The binder covered a patch on a bacterial DUF402 domain-containing protein made up of a strand, the loop that follows it, and a second loop running into a helix. Aromatic and charged side chains lie close together on this surface.

Target sequence: MLTKDDRERVIRHAPILRFDEREPFMPVKVGVEVFRKPERSPSFPRIVDVPQNASYTVEYAIWWDWDIQHLYELEHVWISVDGEDKVVNVEASWHGTYRRFPFWKEEEGHPVLYSQPGKHALAFDPREFPVMDTIEACTSQAGSMGLLVKDFFVKEFPAKTKDLDRAVESYLKAKAFQPTFKFEKVYRFPDDAFMNWHELKEYIPKRVREIVNQLSLQKQK

Starting binder, a nanobody (VHH) of 116 residues: EVQLVESGGGLVQAGGSLRLFCAASGFTFSNDVVAWLRQAPGKRREWVALILGDGSTLYADSVKDRFTISRDNAKNTVSLQMNSLKPEDTAIYFCARFPLGGSALWGQGTQVTVSS

The two are predicted to dock like this:
């Protein structure tokens, strides 16, 4: 459970996300952790940095339900803030690892990040996205991966079966889209999107099971 | 010992040119993101140009078409060609490497002064 002060810090500096105009998936929930010294992340394979010029770093584990290729989507942002309430560092997950942004834009203390169409990898500038790979993922590869089961959730997730993967693929093919690479759909997290990581970790398997049940009912049509 | 060392700074008249160099020792640039940033007195550090892992380049609007970043893997250097310099380009210029999975590495900086 977040303290009142930590909740205010999390909301004040939460990233603003810019999406492709046709992006079908928006974030659902955000698990957060506040670090006052370098420590191992509970949700990502790294030690979270707190730079010498920062008072704390907030880890935002952002849950989408869906990537265009699969069921399950969790991406990370790390935002470090100094004693004068200024953002001094931004890092994000990128294809299984993480990186520091060389720069970022801000709106009222909120770093602005760009989300890869359909895949939701996070960039400081949309020119970073591999255009042809992104188009392929959002079109011909939609739904191709079915349910994605991460090691972290192996015991809590439903079994990955051919029938489930086909249901996921059918759903995601209906969401296939041609990216525009115009990032004019702006997303700001509502205040009730934030929970601590432990709460999000419990939420994700329940949400995935709910989605799987809904897909089973729709498949009866 | 891993280091970045900038060179090529100096005093130049408005409209002139300079070429900055960033040399890596103790590692190779390879496919890392490498950026030039600058900081004028009393201002926040701002990005100027960067070269991505695939060789793509990005420029701040204020320097586009005047500055060119390039990477020479054989010499293990990144350079910044600065043309049509203006007094507002006066700053300390830093080279920085941004690897996947790890801390950014910064050079000490090199002073560029453009006289009006």
């Amino acid at each position: 459970m977040l303290t009142k002060d930590d909740r205010e810090r999390v909301i004040r500096h939460a990233p603003i996300l810019r999406f492709d105009e046709r992006e079908p998936f928006m974030p659902v929930k955000v698990g957060v952790e506040v670090f006052r010294k370098p420590e191992r992340s509970p949700s990502f394979p790294r030690i979270v940095d707190v730079p010498q010029n920062a008072s704390y770093t907030v880890e935002y584990a952002i849950w989408w339900d869906w990537d265009i290729q699969h069921l399950y989507e969790l991406e990370h942002v790390w935002i470090s803030v100094d004693g004068e309430d200024k953002v001094v560092n931004v890092e994000a997950s990128w294809h299984g690892t993480y990186r520091r942004f060389p720069f970022w834009k801000e709106e009222e203390g909120h770093p602005v990040l760009y989300s890869q169409p359909g895949k939701h990898a996070l960039a400081f500038d949309p020119r970073e996205f591999p255009v042809m790979d992104t188009i392929e993922a959002c079109t011909s590869q939609a739904g191709s991966m079915g349910l994605l089961v991460k090691d972290f959730f192996v015991k809590e997730f439903p079994a990955k079966t051919k029938d489930l993967d086909r249901a996921v693929e059918s759903y995601l093919k209906a969401k296939a889209f041609q990216p525009t690479f115009k990032f004019e759909k702006v997303y700001r997290f509502p205040d009730d999107a934030f929970m601590n990581w432990h709460e999000l970790k419990e939420y994700i398997p329940k949400r995935v099971r709910e989605i799987v049940n809904q897909l089973s009912l729709q498949k009866q049509k | 010992e891993v280091q970045l060392v900038e060179s090529g700074g100096g005093l130049v008249q408005a409209g002139g040119s300079l070429r900055l160099f960033c040399a890596a020792s103790g590692f190779t640039f390879s496919n890392d993101v490498v950026a030039w940033l600058r900081q004028a007195p009393g201002k926040r550090r701002e990005w100027v140009a960067l070269i991505l892992g695939d060789g793509s380049t990005l420029y701040a609007d204020s320097v586009k078409d005047r500055f060119t970043i390039s990477r020479d893997n054989a010499k293990n250097t990144v350079s910044l060609q600065m043309n049509s310099l203006k007094p507002e380009d006066t700053a300390i210029y830093f080279c920085a490497r941004f690897p996947l999975g790890g801390s950014a590495l910064w050079g000490q900086g090199t002073q560029v002064t453009v006289s009006s």

The structures and binding effects here were all computed rather than measured, so they may be mistaken. Numbering runs sequentially along each chain, with no antibody scheme.

In the starting model, the binder's framework residue W47 lay against target F103. In CDR2, L50 met target P102, F103 and F124, L52 met target E128, and L58 met target D125 and R127. CDR3 followed the strand and its loop through F98, L100, G101 and A104. Each mutant was made from, and compared with, the best design so far, called the parent.

## Mutant 1: positions 58 and 98

With L to G at position 58 and F to Q at position 98, predicted engagement of the target waned sharply. Binder L58 had rested against target D125 and R127, and binder F98 against target R100, F101 and P102. The mutant had no reliable binding pose. Losing nonpolar surface in two loops could explain that, though the blame could not be divided.

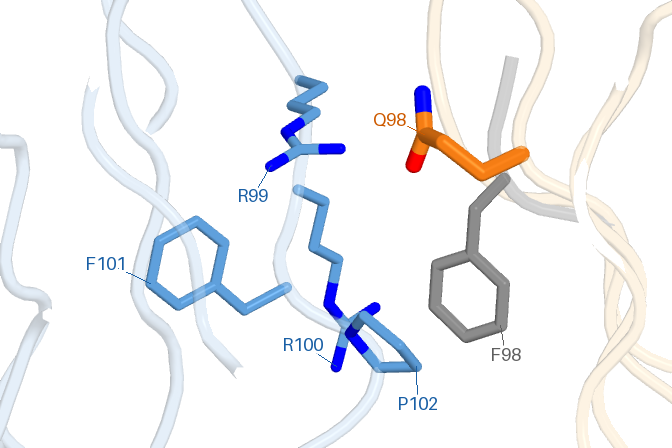
F to Q at position 98, laid onto the parent's pose near target R99, R100, F101 and P102, with the old side chain gray, the new one orange and target residues blue. These views use one predicted model apiece and draw its polar contacts as dashes; the text follows the consensus of the predictions, so the two can differ.

## Mutant 2: position 98

Following F to D at position 98, the complex showed severely impaired binding in the model. No convincing pose remained, and this time one substitution was responsible. The ring had covered target R100, F101 and P102. Aspartate might seem a natural partner for that arginine, but it is short and costly to strip of water, so broad nonpolar contact probably mattered more than charge.

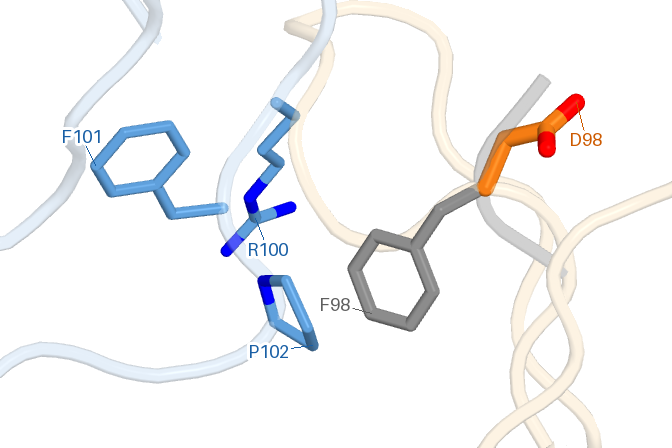
F to D at position 98, overlaid on the parent's pose beside target R100, F101 and P102.

## Mutant 3: positions 56 and 104

S to I at position 56 with A to P at position 104 was predicted to favor complex formation. Binder S56 had made no lasting contact, whereas isoleucine just grazed target R127. Proline kept alanine's contact with target R100 and may have stiffened CDR3. Either could have supplied the gain, and both went into the new parent.

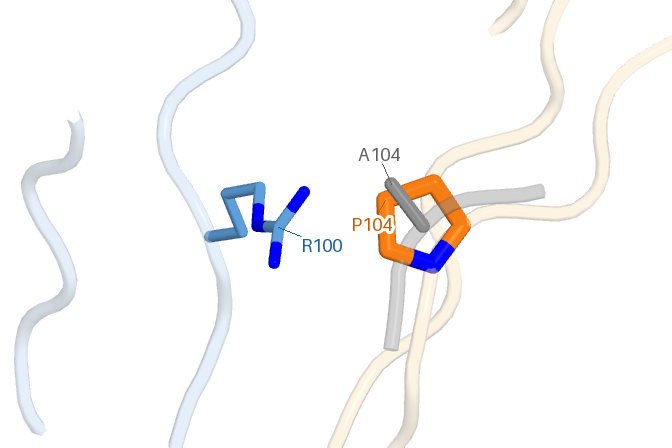
A to P at position 104, with target R100.

## Mutant 4: positions 58 and 98

Relative to the parent, the mutant with L to Y at position 58 and F to L at position 98 was expected to bind about the same. The binder sat differently, however. Its residue 58 left target D125 and R127 for V131, I135 and F181, while its residue 98 left target R100 and P102 for E136 and S140. The tie therefore said little about how either side chain suited the original site, and the parent was kept.

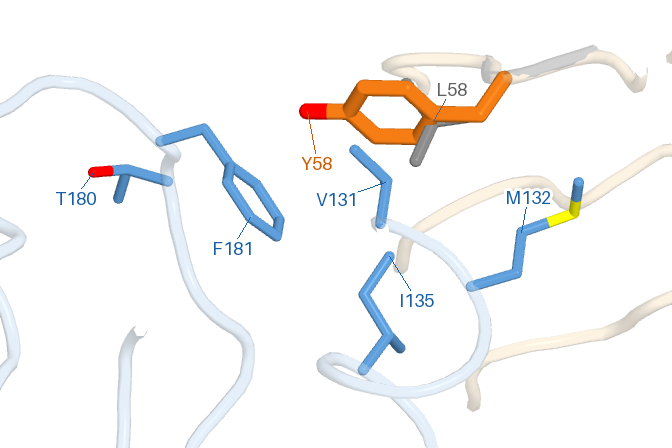
L to Y at position 58, with the old binder laid onto the new pose near target V131, I135 and F181.

## Mutant 5: positions 50 and 101

When L to P at position 50 and G to L at position 101 were made, the binder was predicted to bind far worse. It could not be placed with confidence. Binder L50 had contacted target P102, F103 and F124, and binder G101 had hydrogen-bonded to target Y98, backbone to backbone. Proline can distort a strand, and leucine might have crowded that close backbone approach.

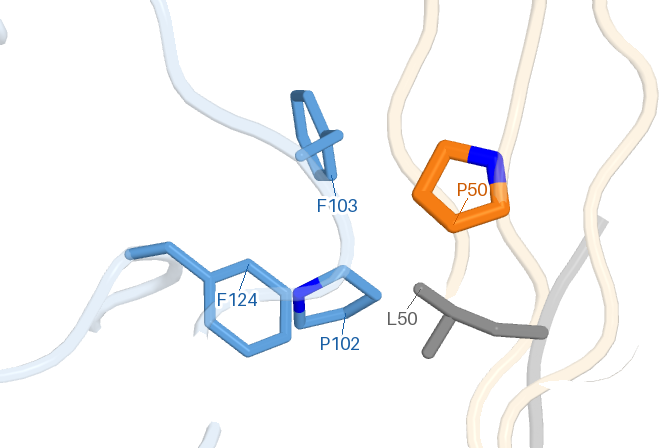
L to P at position 50, with target P102, F103 and F124.

## Mutant 6: positions 58 and 100

Grafting L to N at position 58 and L to D at position 100 onto the parent greatly loosened its modelled grip. No dependable pose emerged. Binder L58 had lain against target D125 and R127, and binder L100 against target T97 and R99. Aspartate may have been a poor cover for the carbon-rich parts of those last two residues, but its effect was not separated from the asparagine's.

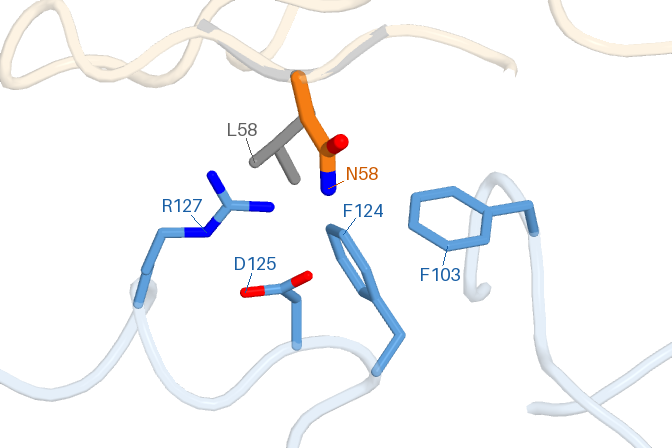
L to N at position 58, overlaid on the parent's pose near target F103, F124, D125 and R127.

## Mutant 7: positions 58 and 101

With L to G at position 58 and G to T at position 101, computed engagement fell steeply. The model settled on no clear pose. Glycine left no side chain to meet target D125 and R127, while threonine put a branched one where the binder's backbone had bonded to target Y98. Either could have been disruptive.

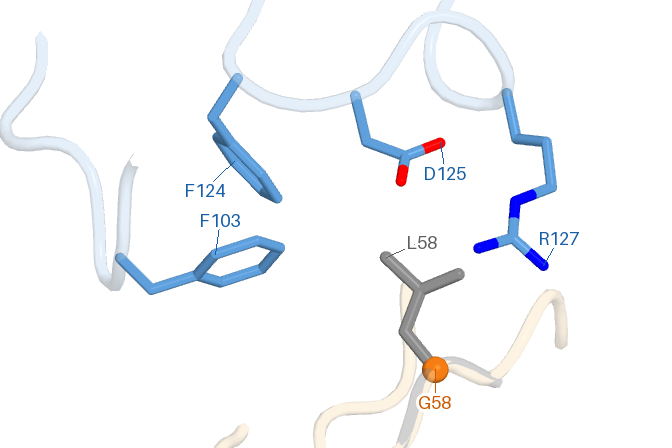
L to G at position 58, set on the parent's pose beside target F103, F124, D125 and R127.

## Mutant 8: positions 98 and 104

Following F to V at position 98 and P to G at position 104, predicted binding was heavily impaired. The mutant lacked a credible pose. Binder F98 and P104 had both leaned on target R100, with F98 also reaching target P102. Shrinking both plausibly uncovered the arginine, and glycine may also have made CDR3 floppier.

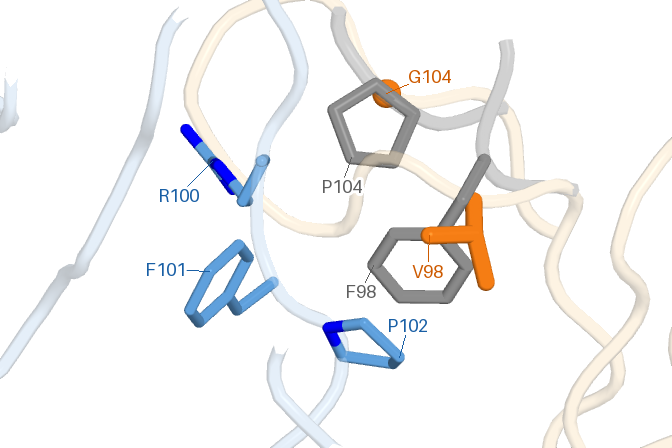
F to V at position 98 and P to G at position 104, laid onto the parent's pose near target R100, F101 and P102.

## Mutant 9: position 101

G to W at position 101 disfavored complex formation in the model. The backbone hydrogen bond to target Y98 gave way to a tryptophan contact with target K173, in a different pose. This single substitution suggested that the original arrangement relied on glycine's small size or backbone flexibility.

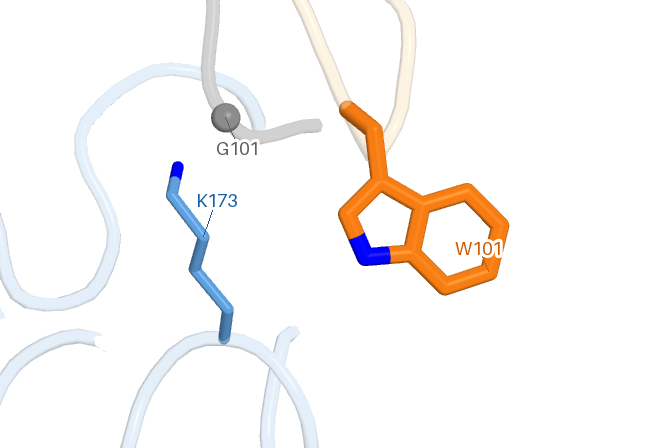
G to W at position 101, with the old binder laid onto the new pose beside target K173.

## Mutant 10: position 52

Relative to the parent, the mutant with L to H at position 52 was predicted to bind much worse. Leucine had rested on target E128. Histidine hydrogen-bonded to it and touched target R99, but the pose shifted. Binder L37 picked up target F103, and target R127 gained a backbone hydrogen bond from binder Y59 and a salt bridge from binder D61.

Meanwhile binder L50 lost target P102, binder F98 lost target R100, and binder L100 lost target T97. The new contacts apparently could not pay for the disturbed nonpolar fit.

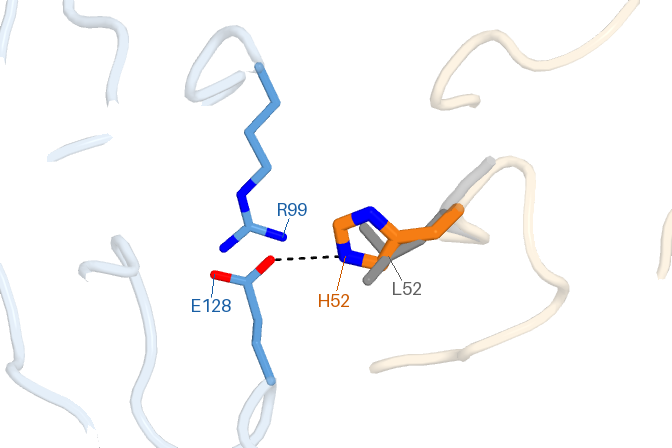
L to H at position 52, with the old binder laid onto the new pose near target R99 and E128.

## Mutant 11: positions 58 and 101

Once L to I at position 58 and G to M at position 101 were made, the binder was expected to bind far worse. It took another pose, with its residue 58 at target T180 and F181 instead of D125 and R127. Methionine met target K173 in place of glycine's bond to target Y98. The resemblance to mutant 9 pointed toward position 101, without clearing the isoleucine.

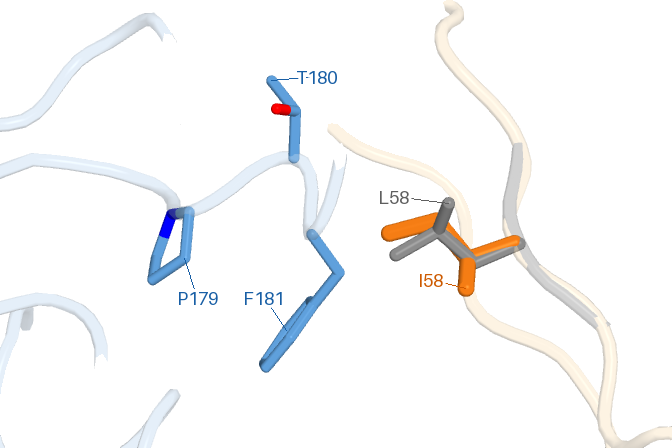
L to I at position 58, with the old binder laid onto the new pose near target P179, T180 and F181.

## Mutant 12: positions 50 and 56

Grafting L to R at position 50 and I to L at position 56 onto the parent badly weakened its predicted hold. No trustworthy pose was found. Arginine would have brought a charge to the nonpolar cluster of target P102, F103 and F124. That seemed a likelier cause than the swap at binder position 56, which had only brushed target R127.

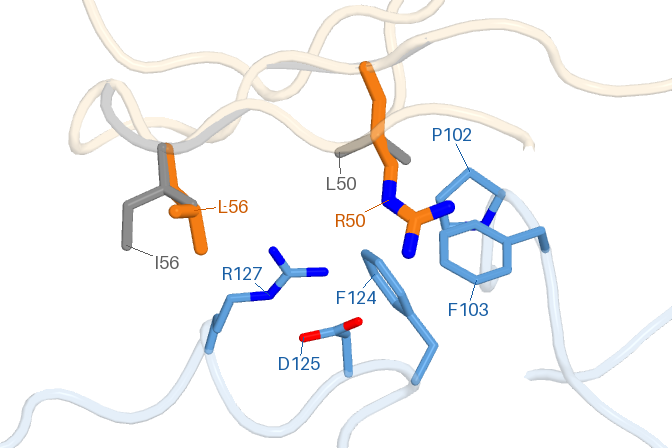
L to R at position 50 and I to L at position 56, overlaid on the parent's pose near target P102, F103, F124, D125 and R127.

## Mutant 13: positions 98 and 100

With F to M at position 98 and L to T at position 100, modelled engagement dropped drastically. The binder's placement became uncertain. Methionine offered no flat ring for target R100 and P102, and threonine had less nonpolar reach toward target T97 and R99. Together they may have left CDR3 with too little fitted surface.

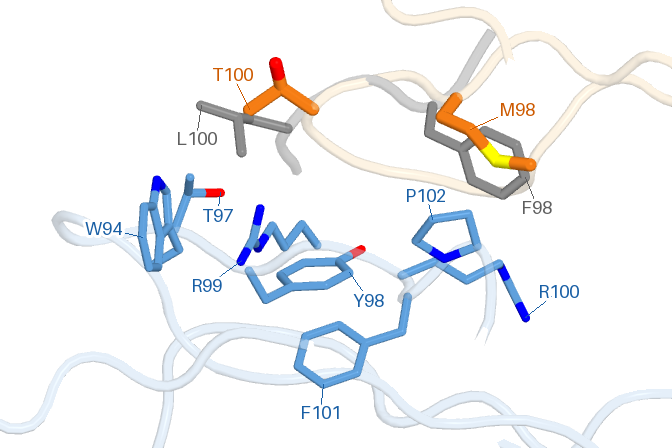
L to T at position 100 and F to M at position 98, with target W94 and T97 through P102.

## Mutant 14: positions 33 and 102

Following V to I at position 33 and G to S at position 102, the complex showed improved binding in the model. In CDR1, valine had made no persistent contact, but isoleucine, one carbon larger, reached target F124. Binder residue 102 skimmed target Y98 both before and after. The new contact was the more visible explanation, though it was not tested alone. Both substitutions were carried forward.

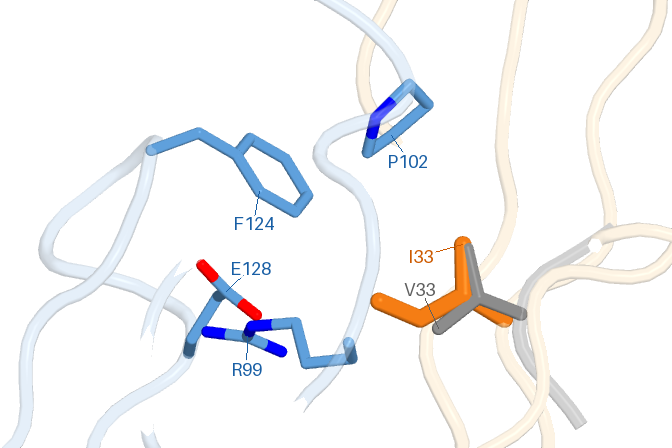
V to I at position 33, with target R99, P102, F124 and E128.

## Mutant 15: positions 56 and 104

I to V at position 56 with P to R at position 104 was computed to disfavor complex formation strongly. No well-defined pose survived. Binder I56 had by then settled against target R127, and valine had less reach. Arginine would have placed a positive charge beside target R100, where proline had sat, so repulsion was another possible cause.

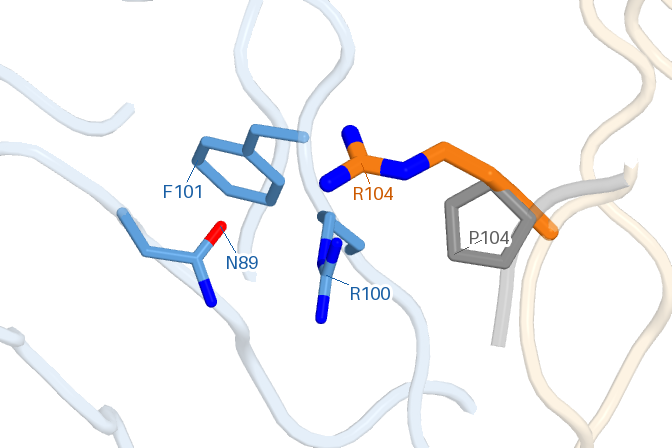
P to R at position 104, laid onto the parent's pose near target N89, R100 and F101.

## Mutant 16: position 54

Relative to the parent, the mutant with D to S at position 54 was predicted to bind better. Neither side chain in this CDR2 position kept up any contact with the target, although binder I33 gained one with target R99. Removing the charge may have let the loops settle differently, but the contacts gave no direct explanation. This mutant became the parent.

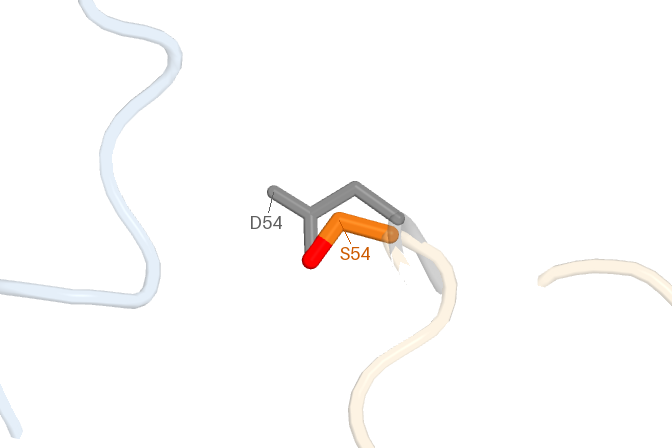
D to S at position 54, with no target residue close enough to be drawn.

## Mutant 17: positions 50 and 58

When L to Y at position 50 and L to D at position 58 were made, the binder was expected to bind better. Tyrosine kept leucine's contacts with target F103 and F124, gave up P102, and both touched and hydrogen-bonded to target D125. Binder residue 58 traded contacts with target F103, D125 and R127 for a salt bridge to R127, despite the like charge of D125 nearby. Binder L52 also reached target F124.

Here the polar groups found partners while the aromatic patch stayed covered, which could explain the gain. Both substitutions were kept, with neither isolated.

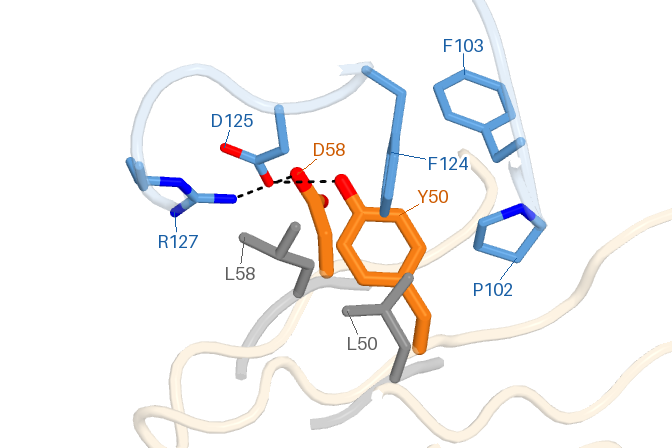
L to Y at position 50 and L to D at position 58, with target P102, F103, F124, D125 and R127.

## What the predictions favored

Mutant 17 was the best design overall, with a confidently modelled interface and far better predicted binding than the start. It carried I33, Y50, S54, I56, D58, S102 and P104.

Final sequence: EVQLVESGGGLVQAGGSLRLFCAASGFTFSNDIVAWLRQAPGKRREWVAYILGSGITDYADSVKDRFTISRDNAKNTVSLQMNSLKPEDTAIYFCARFPLGSSPLWGQGTQVTVSS

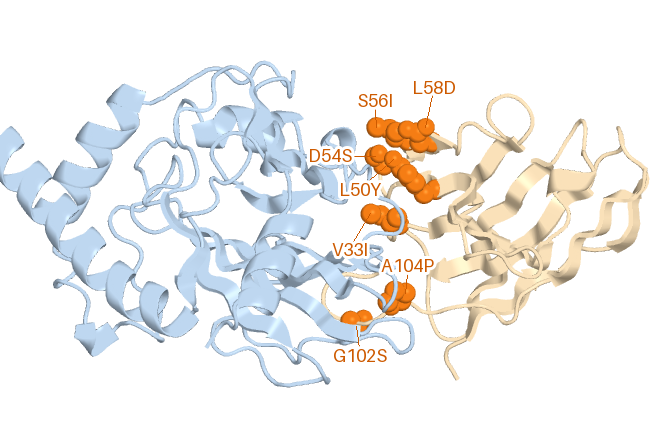
The whole final complex, with the target pale blue, the binder pale orange and the side chains that differ from the start as orange spheres.

Along the target's strand and first loop, the predictions favored a close CDR3 fit. That meant F98 over target R100, F101 and P102, L100 against target W94, T97 and R99, and compact P104 beside target R100. Binder position 101 did best as glycine, its backbone bonded to target T97 and Y98.

Target F103 and F124 were best served by aromatic or aliphatic cover from binder I33, W47, Y50 and L52. Around that core, the models favored a hydrogen-bonding ring at binder position 50 for target D125, and aspartate at 58 with isoleucine at 56 for target R127. Serine was preferred to aspartate at binder position 54. Framework R44 formed salt bridges with target D82 and E84, though neither it nor W47 was varied.

The clearest things to avoid, each predicted to hurt on its own, were aspartate at binder position 98, tryptophan at 101 and histidine at 52. Paired substitutions also cautioned against other side chains at 101, polar ones at 100, proline or arginine at 50, and glycine or arginine at 104. Overall, the predictions favored adding polar partners only where the nonpolar fit and backbone pairing stayed intact.